# Tuning a nanobody against an acyl carrier protein

The starting design is a 124-residue nanobody that sets all three of its binding loops against a largely helical face of an acyl carrier protein from Actinomycetes. Every structure and binding effect described here is computed, and none has been measured.

Target sequence: MTQVMSNRMNELREVVAEVLEVEPEEITETSHFVDDHDADSLRAIEILARLEKMYKIEIPQTELPKMENLRAVHDVVKQYAGWQD

Starting nanobody: EVQLVESGGGLVQPGGSLRLSCAASGFDFDLSDMSWVRQAPGKGLEWVAVIKFWLGKKDYVDSVKGRFTISRDNAKKSLYLQMNSLRAEDTAVYYCARKQYTLRGGEIYEDTVRGQGTLVTVSS

This is the structural model for those sequences.
């Protein structure tokens, strides 16, 4: 994992933790937002809104069903923000 | 046009079962939270159950837990409520409801639509 990827992953963890009202340390790359952190559909939309504002991108709501954990969030944001590894 | 059409209500004895259906059209069912709400005679609306579009989370009012099961079929654009061990206090008009979130210009909007209802009567 490059330093740029680690910084981006940390940014995503902080945003998601703030929306889900949990400590960032509770969120791993694979912890399930609903099963492990009790998230719901409003929280999903709030996460999307924060990501769009933070990275100045548009992410279709049709992407939400696959955004079940932090790794999936990273992959979606990478696609729409054009991140390079 | 958004439409929600409930069916499956009727007269049933205490302890019996009914399955309610709701046919949905005119909106993106797959991205909508779907609920059942009910109104007993002379009472206000009571939320009964929800199934979230995001990752399928379900929740129920305490009085129906273990007896009712909410489910959805996105391919058929249909919502269901399986009602078992019915009691007299379950007598009500049952409504299908849709909540949809829209993100526009950084703001979250929500919109709720309710169907016409189907009557469930639990009586001897």
């Amino acid at each position: 994992m490059t330093q740029v990827m680690s910084n981006r992953m940390n940014e995503l963890r902080e945003v998601v933790a703030e929306v889900l009202e949990v400590e960032p340390e509770e969120i791993t790359e694979t912890s399930h937002f609903v099963d492990d952190h009790d998230a719901d559909s409003l929280r999903a939309i709030e996460i999307l809104a924060r990501l769009e504002k933070m990275y100045k991108i548009e992410i279709p709501q049709t992407e939400l069903p696959k955004m079940e954990n932090l790794r999936a969030v990273h992959d979606v944001v990478k696609q729409y923000a054009g991140w390079q590894d | 046009e958004v439409q929600l059409v409930e069916s499956g209500g009727g007269l049933v004895q205490p302890g019996g079962s009914l399955r309610l259906s709701c046919a949905a059209s005119g909106f993106d069912f797959d991205l909508s939270d779907m609920s059942w709400v009910r109104q007993a005679p002379g009472k206000g609306l009571e939320w009964v159950a929800v199934i979230k579009f995001w990752l399928g989370k379900k929740d129920y009012v305490d009085s129906v837990k273990g007896r009712f099961t909410i489910s959805r079929d996105n391919a058929k654009k249909s919502l269901y409520l399986q009602m078992n061990s019915l009691r007299a206090e379950d007598t009500a008009v049952y409504y299908c409801a849709r909540k949809q979130y829209t993100l526009r210009g950084g703001e979250i909007y929500e919109d709720t639509v309710r169907g016409q209802g189907t009557l469930v009567t639990v009586s001897s």

Residues are numbered sequentially along each chain, without an antibody numbering scheme. In the nanobody's CDR1 loop, L31 rests against target Q61 and T62, and D33 hydrogen-bonds to target S41. CDR2 places F53 and W54 around target S41 and L64, while K52 and K57 form salt bridges to target D40 and D38. CDR3 lays Y101, L103 and I108 along the target helix from S41 to A49.

Each step changes the parent sequence, meaning the best nanobody so far.

1. Suppose W54F and L55G replace a tryptophan that hydrogen-bonds to the backbone of target L64 and a leucine touching target H32, V34 and E68. Would predicted binding be poorer? No, far better, and both changes carry forward. F54 gives up that bond but adds target V34 and M67, G55 only grazes V34, and binder F53 and L103 gain backbone hydrogen bonds. The loop may seat better with less bulk, though neither change can be credited alone.

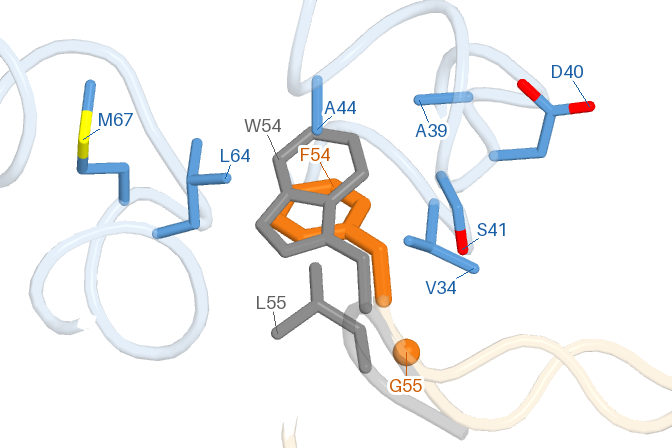
W54F and L55G near target V34, S41, L64 and M67, with old side chains gray, new ones orange and target residues blue. In every panel, a dashed line is a polar contact in that particular model; some don't hold up in repeat predictions, and the text doesn't count them.

2. F53S removes a ring that lies against target S41 and L64. Is the modelled effect enhancing, neutral or detrimental? Strongly detrimental. Serine hardly reaches S41, the backbone hydrogen bond to it disappears, and binder L31 and F54 lose contacts too. The ring probably braces its neighbours as well as covering target surface.

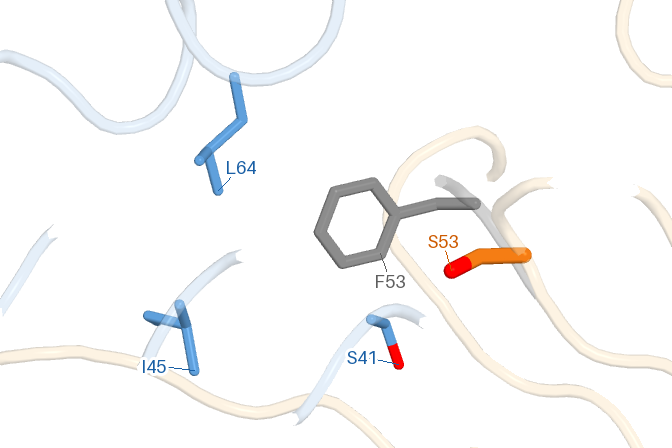
F53S beside target S41, I45 and L64.

3. F54Q puts a polar amide where a ring nestles among target F33, V34, A44, L64 and M67. Does predicted binding match, exceed or fall short of the parent's? It falls far short. The pose shifts, glutamine hydrogen-bonds to the backbone of target L64 and P65, and binder K52 loses its salt bridge. New polar bonds seem a poor substitute for filling this greasy pocket.

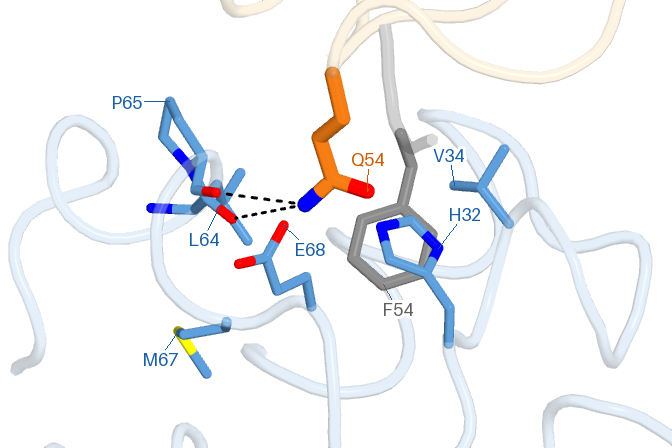
F54Q near target V34, L64, P65 and E68, with the old binder laid onto the new pose.

4. Suppose F54Y adds a hydroxyl to that same ring, while L103A trims a leucine touching target L48 and A49. Would the nanobody be expected to bind less well? No, about as well as before, and the parent stays. Y54 hydrogen-bonds to the backbone of target M67, while A103 meets target I45 and A49 and keeps its backbone bond to Q61. Both changes may be tolerated, or their effects may cancel.

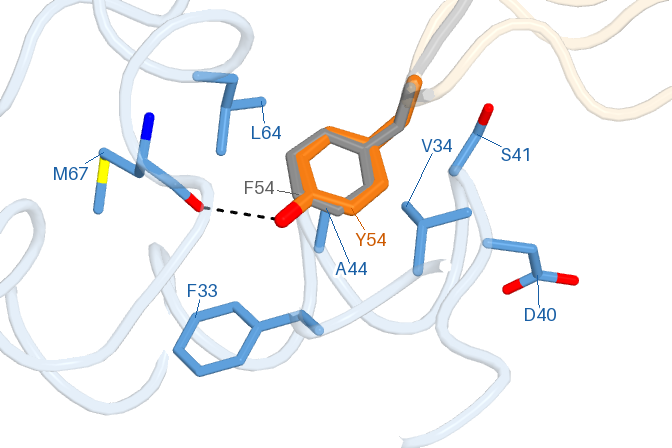
F54Y among target F33, V34, A44, L64 and M67.

5. K52Y exchanges the lysine that forms a salt bridge with target D40 for tyrosine. Does that raise predicted affinity, lower it or leave it alone? It raises it, and Y52 joins the parent sequence. The ring lies against target D40 and S41, and binder K57 gains contact with target V34 and D40. A salt bridge has to repay the cost of stripping water from its charges, and this one may have been worth little.

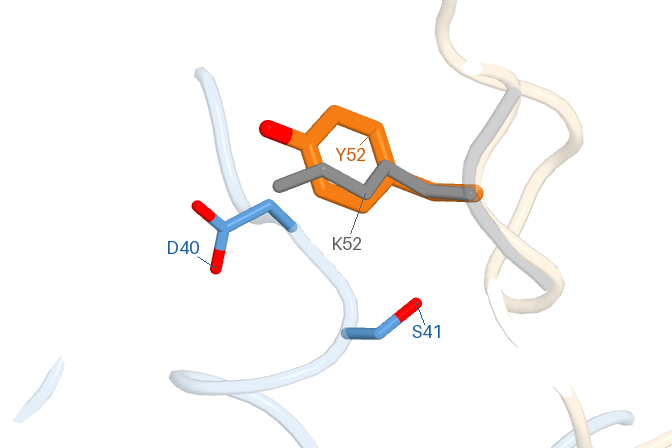
K52Y next to target D40 and S41.

6. With F53N, asparagine replaces the ring against target S41 and L64. Is the variant computed to equal, beat or trail its parent? It trails badly. Like serine, asparagine only brushes S41 and loses the backbone hydrogen bond, while binder L31, Y52 and F54 each shed a contact. A small polar residue apparently cannot support this part of the loop.

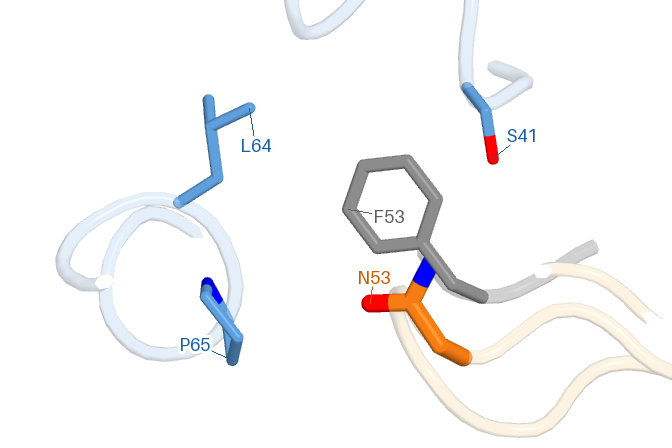
F53N beside target S41, L64 and P65.

7. Suppose F54Y comes alone, altering the ring that sits among target F33, A44 and M67. Would modelled binding suffer? No, it is about the same, so F54 stays. Tyrosine keeps most of the pocket contacts and again hydrogen-bonds to the backbone of target M67. The shared ring likely does the work, with no net gain from the hydroxyl.

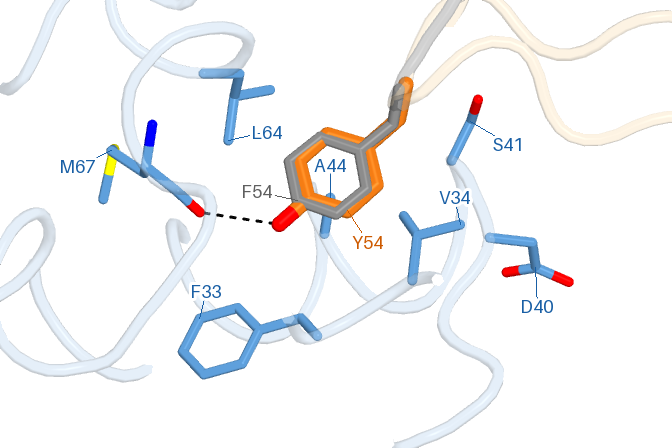
F54Y surrounded by target F33, V34, S41, A44 and M67.

8. G55F puts a large ring on a glycine that only skims target V34 and E68. Is the predicted effect helpful, neutral or harmful? Helpful, and F55 enters the parent sequence. It spreads over target H32, V34, M67 and E68, although binder F54 loses touch with target L64 and E68. Covering surface that glycine left open is the likely benefit.

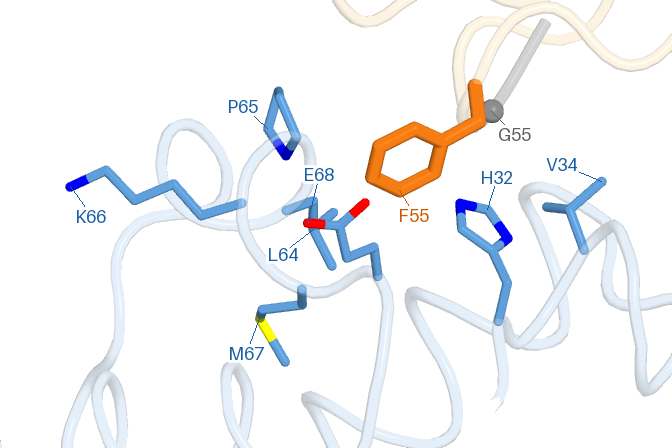
G55F near target H32, V34, M67 and E68.

9. F54D swaps the ring touching target F33, A39, D40, A44 and M67 for aspartate. Does expected binding hold, rise or fall? It falls steeply. No reliable bound arrangement emerges, so there are no new contacts to interpret. A plausible cause is the cost of burying a negative charge in a nonpolar pocket beside acidic D40.

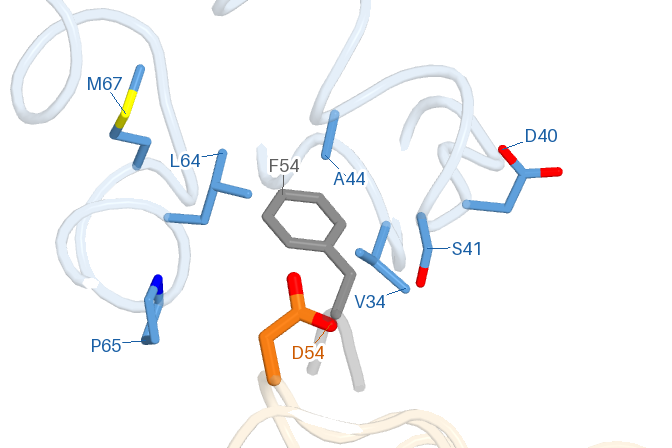
F54D with target V34, D40, A44 and M67.

10. Suppose F54I offers the pocket around target F33, A44 and M67 a branched hydrocarbon in place of the ring. Would this be a poorer binder in the model? Yes, much poorer. Isoleucine reaches only target S41, A44 and L64, and binder positions 53 and 54 both lose their backbone bonds to S41. Being hydrophobic seems insufficient without a ring's reach and flat shape.

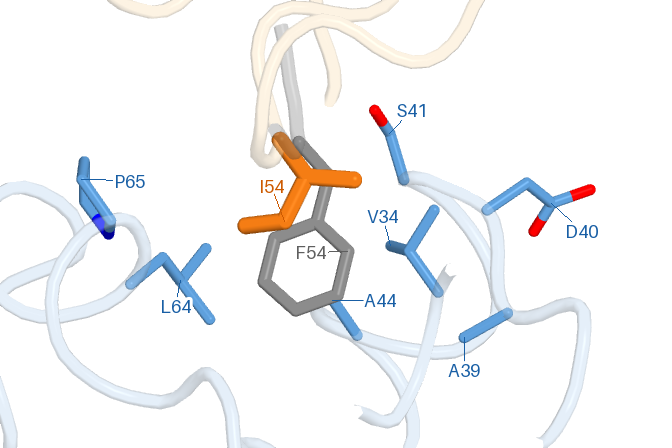
F54I among target V34, S41, A44 and L64.

11. F55E brings glutamate to the position covering target H32, V34, M67 and E68. Is that enhancing, neutral or detrimental for predicted affinity? Strongly detrimental. Glutamate hydrogen-bonds to target H32, but it loses M67 and sits close to the negative charge of E68. Repulsion and lost nonpolar contact probably outweigh the new bond.

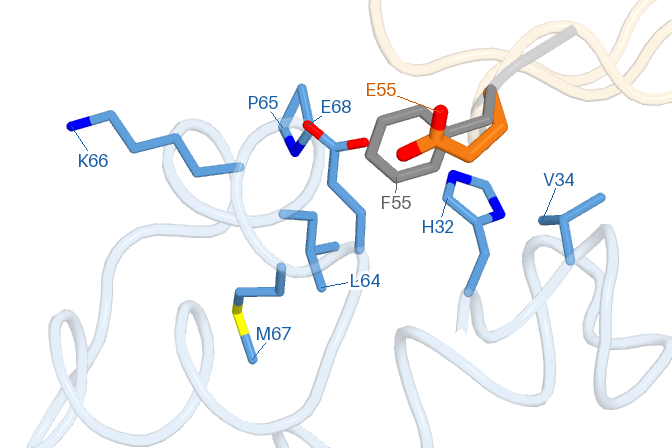
F55E near target H32, V34, M67 and E68.

12. L103I reshapes the leucine that touches target L48 and A49 and bonds through its backbone to Q61. Does the variant retain, exceed or fall short of the parent's computed binding? It roughly retains it, and L103 stays. Isoleucine keeps both nonpolar contacts and adds target I45 but loses the hydrogen bond, which looks like an even trade.

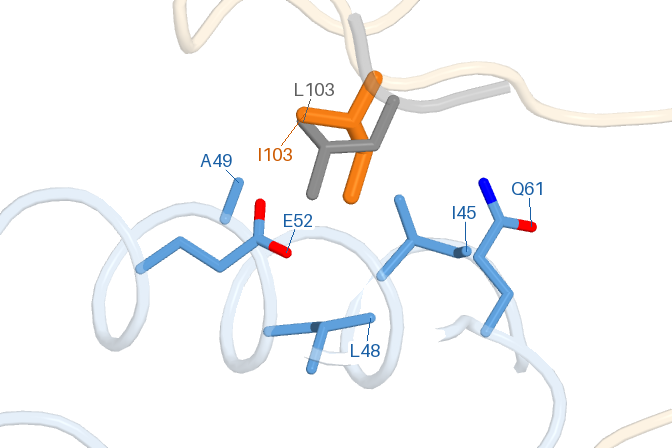
L103I beside target I45, L48, A49 and Q61.

13. Suppose Y52G strips away the ring resting on target D40 and S41. Would predicted binding weaken? No, it is about as good, and the parent keeps Y52. Glycine scarcely meets S41, and binder F55 loses target M67, so the contacts do not explain the result. It hints that the gain in step 5 owed more to removing lysine than to adding tyrosine.

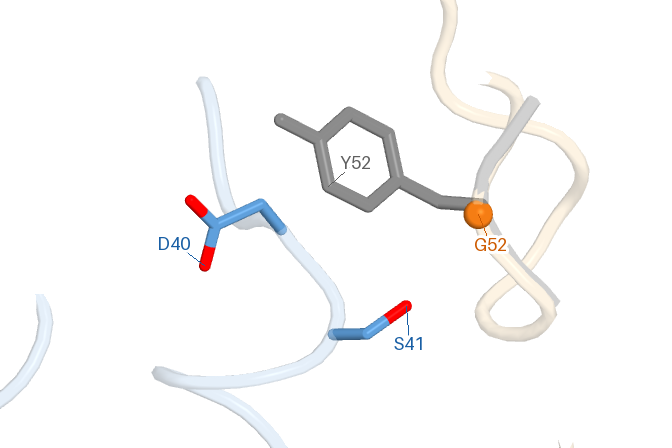
Y52G next to target D40 and S41.

14. F53T sets a short, branched threonine where the ring meets target S41 and L64. Does the model find this favorable, neutral or unfavorable? Very unfavorable. It yields no trustworthy pose, leaving the contacts unknown. Together with serine and asparagine, the result suggests that position 53 needs nonpolar bulk.

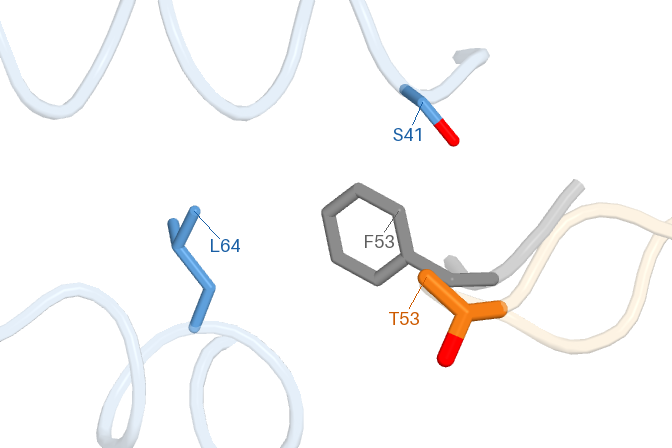
F53T with target S41 and L64.

15. Y101S shrinks a tyrosine lying on target L42 and I45, and I108L alters an isoleucine against target I45 and E46. Is the pair predicted to match, surpass or lag the parent? It lags far behind. S101 makes only glancing contact, L108 moves to target L42, and binder positions 101 and 103 lose their backbone bonds to target Q61. CDR3 appears to loosen, though either change could be responsible.

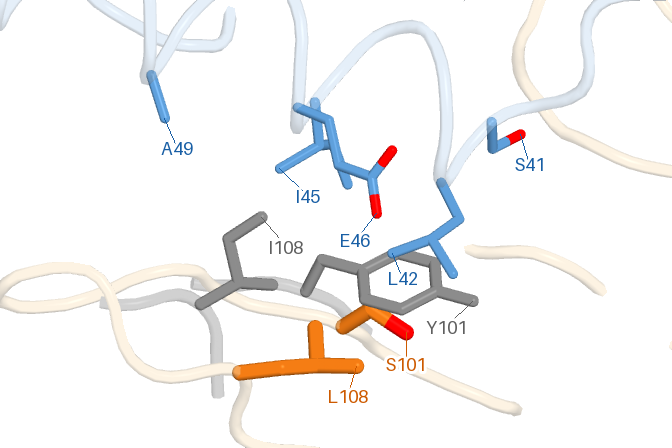
Y101S and I108L along target L42, I45 and E46.

16. Suppose Y101I replaces that tyrosine on target L42 and I45 with isoleucine. Would modelled binding be poorer? No, about the same, and Y101 stays. Isoleucine preserves both contacts and the backbone bond to target Q61, and also reaches S41. A sizeable nonpolar side chain seems sufficient here, even without a ring.

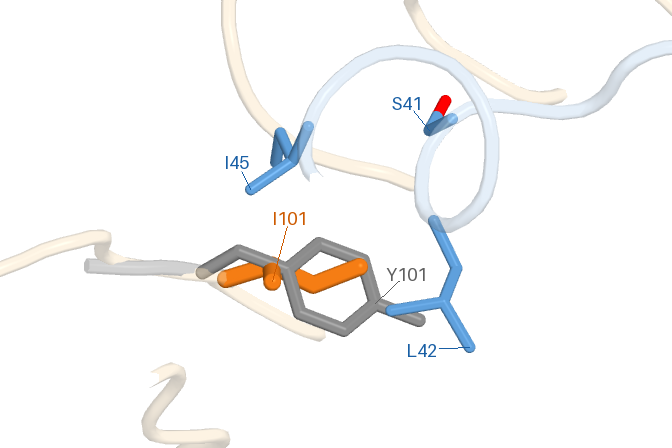
Y101I beside target S41, L42 and I45.

17. Y101L changes the residue on target L42 and I45, while L103Y enlarges the one on target L48 and A49. Is their predicted effect enhancing, neutral or detrimental? Detrimental. L101 makes the same contacts as isoleucine did, whereas Y103 leaves target L48 and reaches target E52. That makes the larger residue at 103 the likelier cause, but neither change is tested alone.

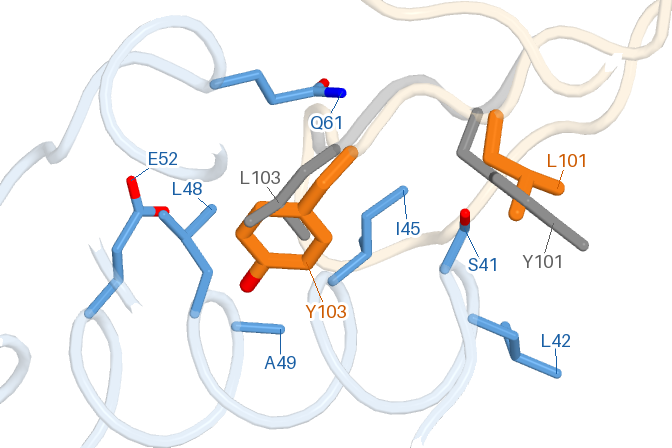
L103Y and Y101L along target L42, I45, L48, A49 and E52.

The best design is the one from step 8. It differs from the start by K52Y, W54F and L55F, has a confidently modelled interface, and is predicted to bind far better.

Final nanobody: EVQLVESGGGLVQPGGSLRLSCAASGFDFDLSDMSWVRQAPGKGLEWVAVIYFFFGKKDYVDSVKGRFTISRDNAKKSLYLQMNSLRAEDTAVYYCARKQYTLRGGEIYEDTVRGQGTLVTVSS

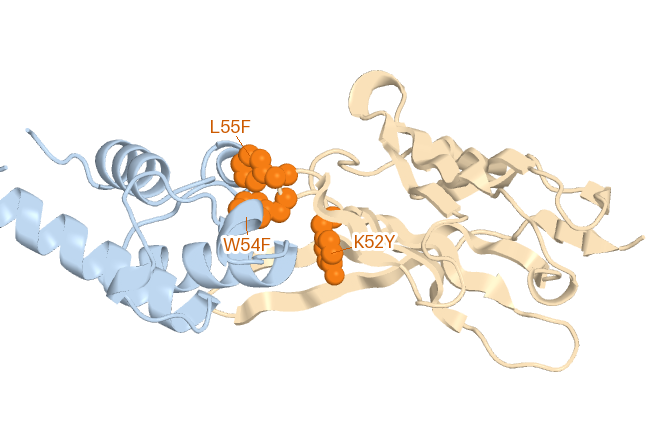
The whole final complex, with the target pale blue, the binder pale orange and side chains that differ from the start as orange spheres.

For this target, the predictions favor an aromatic run at binder positions 53 to 55. F53 covers target S41 and L64, phenylalanine or tyrosine at 54 fills the pocket around target F33, V34 and A44, and F55 covers the patch by target H32 and M67. They disfavor small polar residues at 53, glutamine, aspartate or even isoleucine at 54, and a negative charge at 55 beside target E68. Binder position 52 is more forgiving: tyrosine outperforms lysine, yet glycine does about as well as tyrosine.

In CDR3, the predictions favor nonpolar contact along target L42, I45, L48 and A49, with tyrosine or isoleucine at binder position 101 and leucine or isoleucine at 103. The combinations to avoid there are Y101S with I108L and Y101L with L103Y.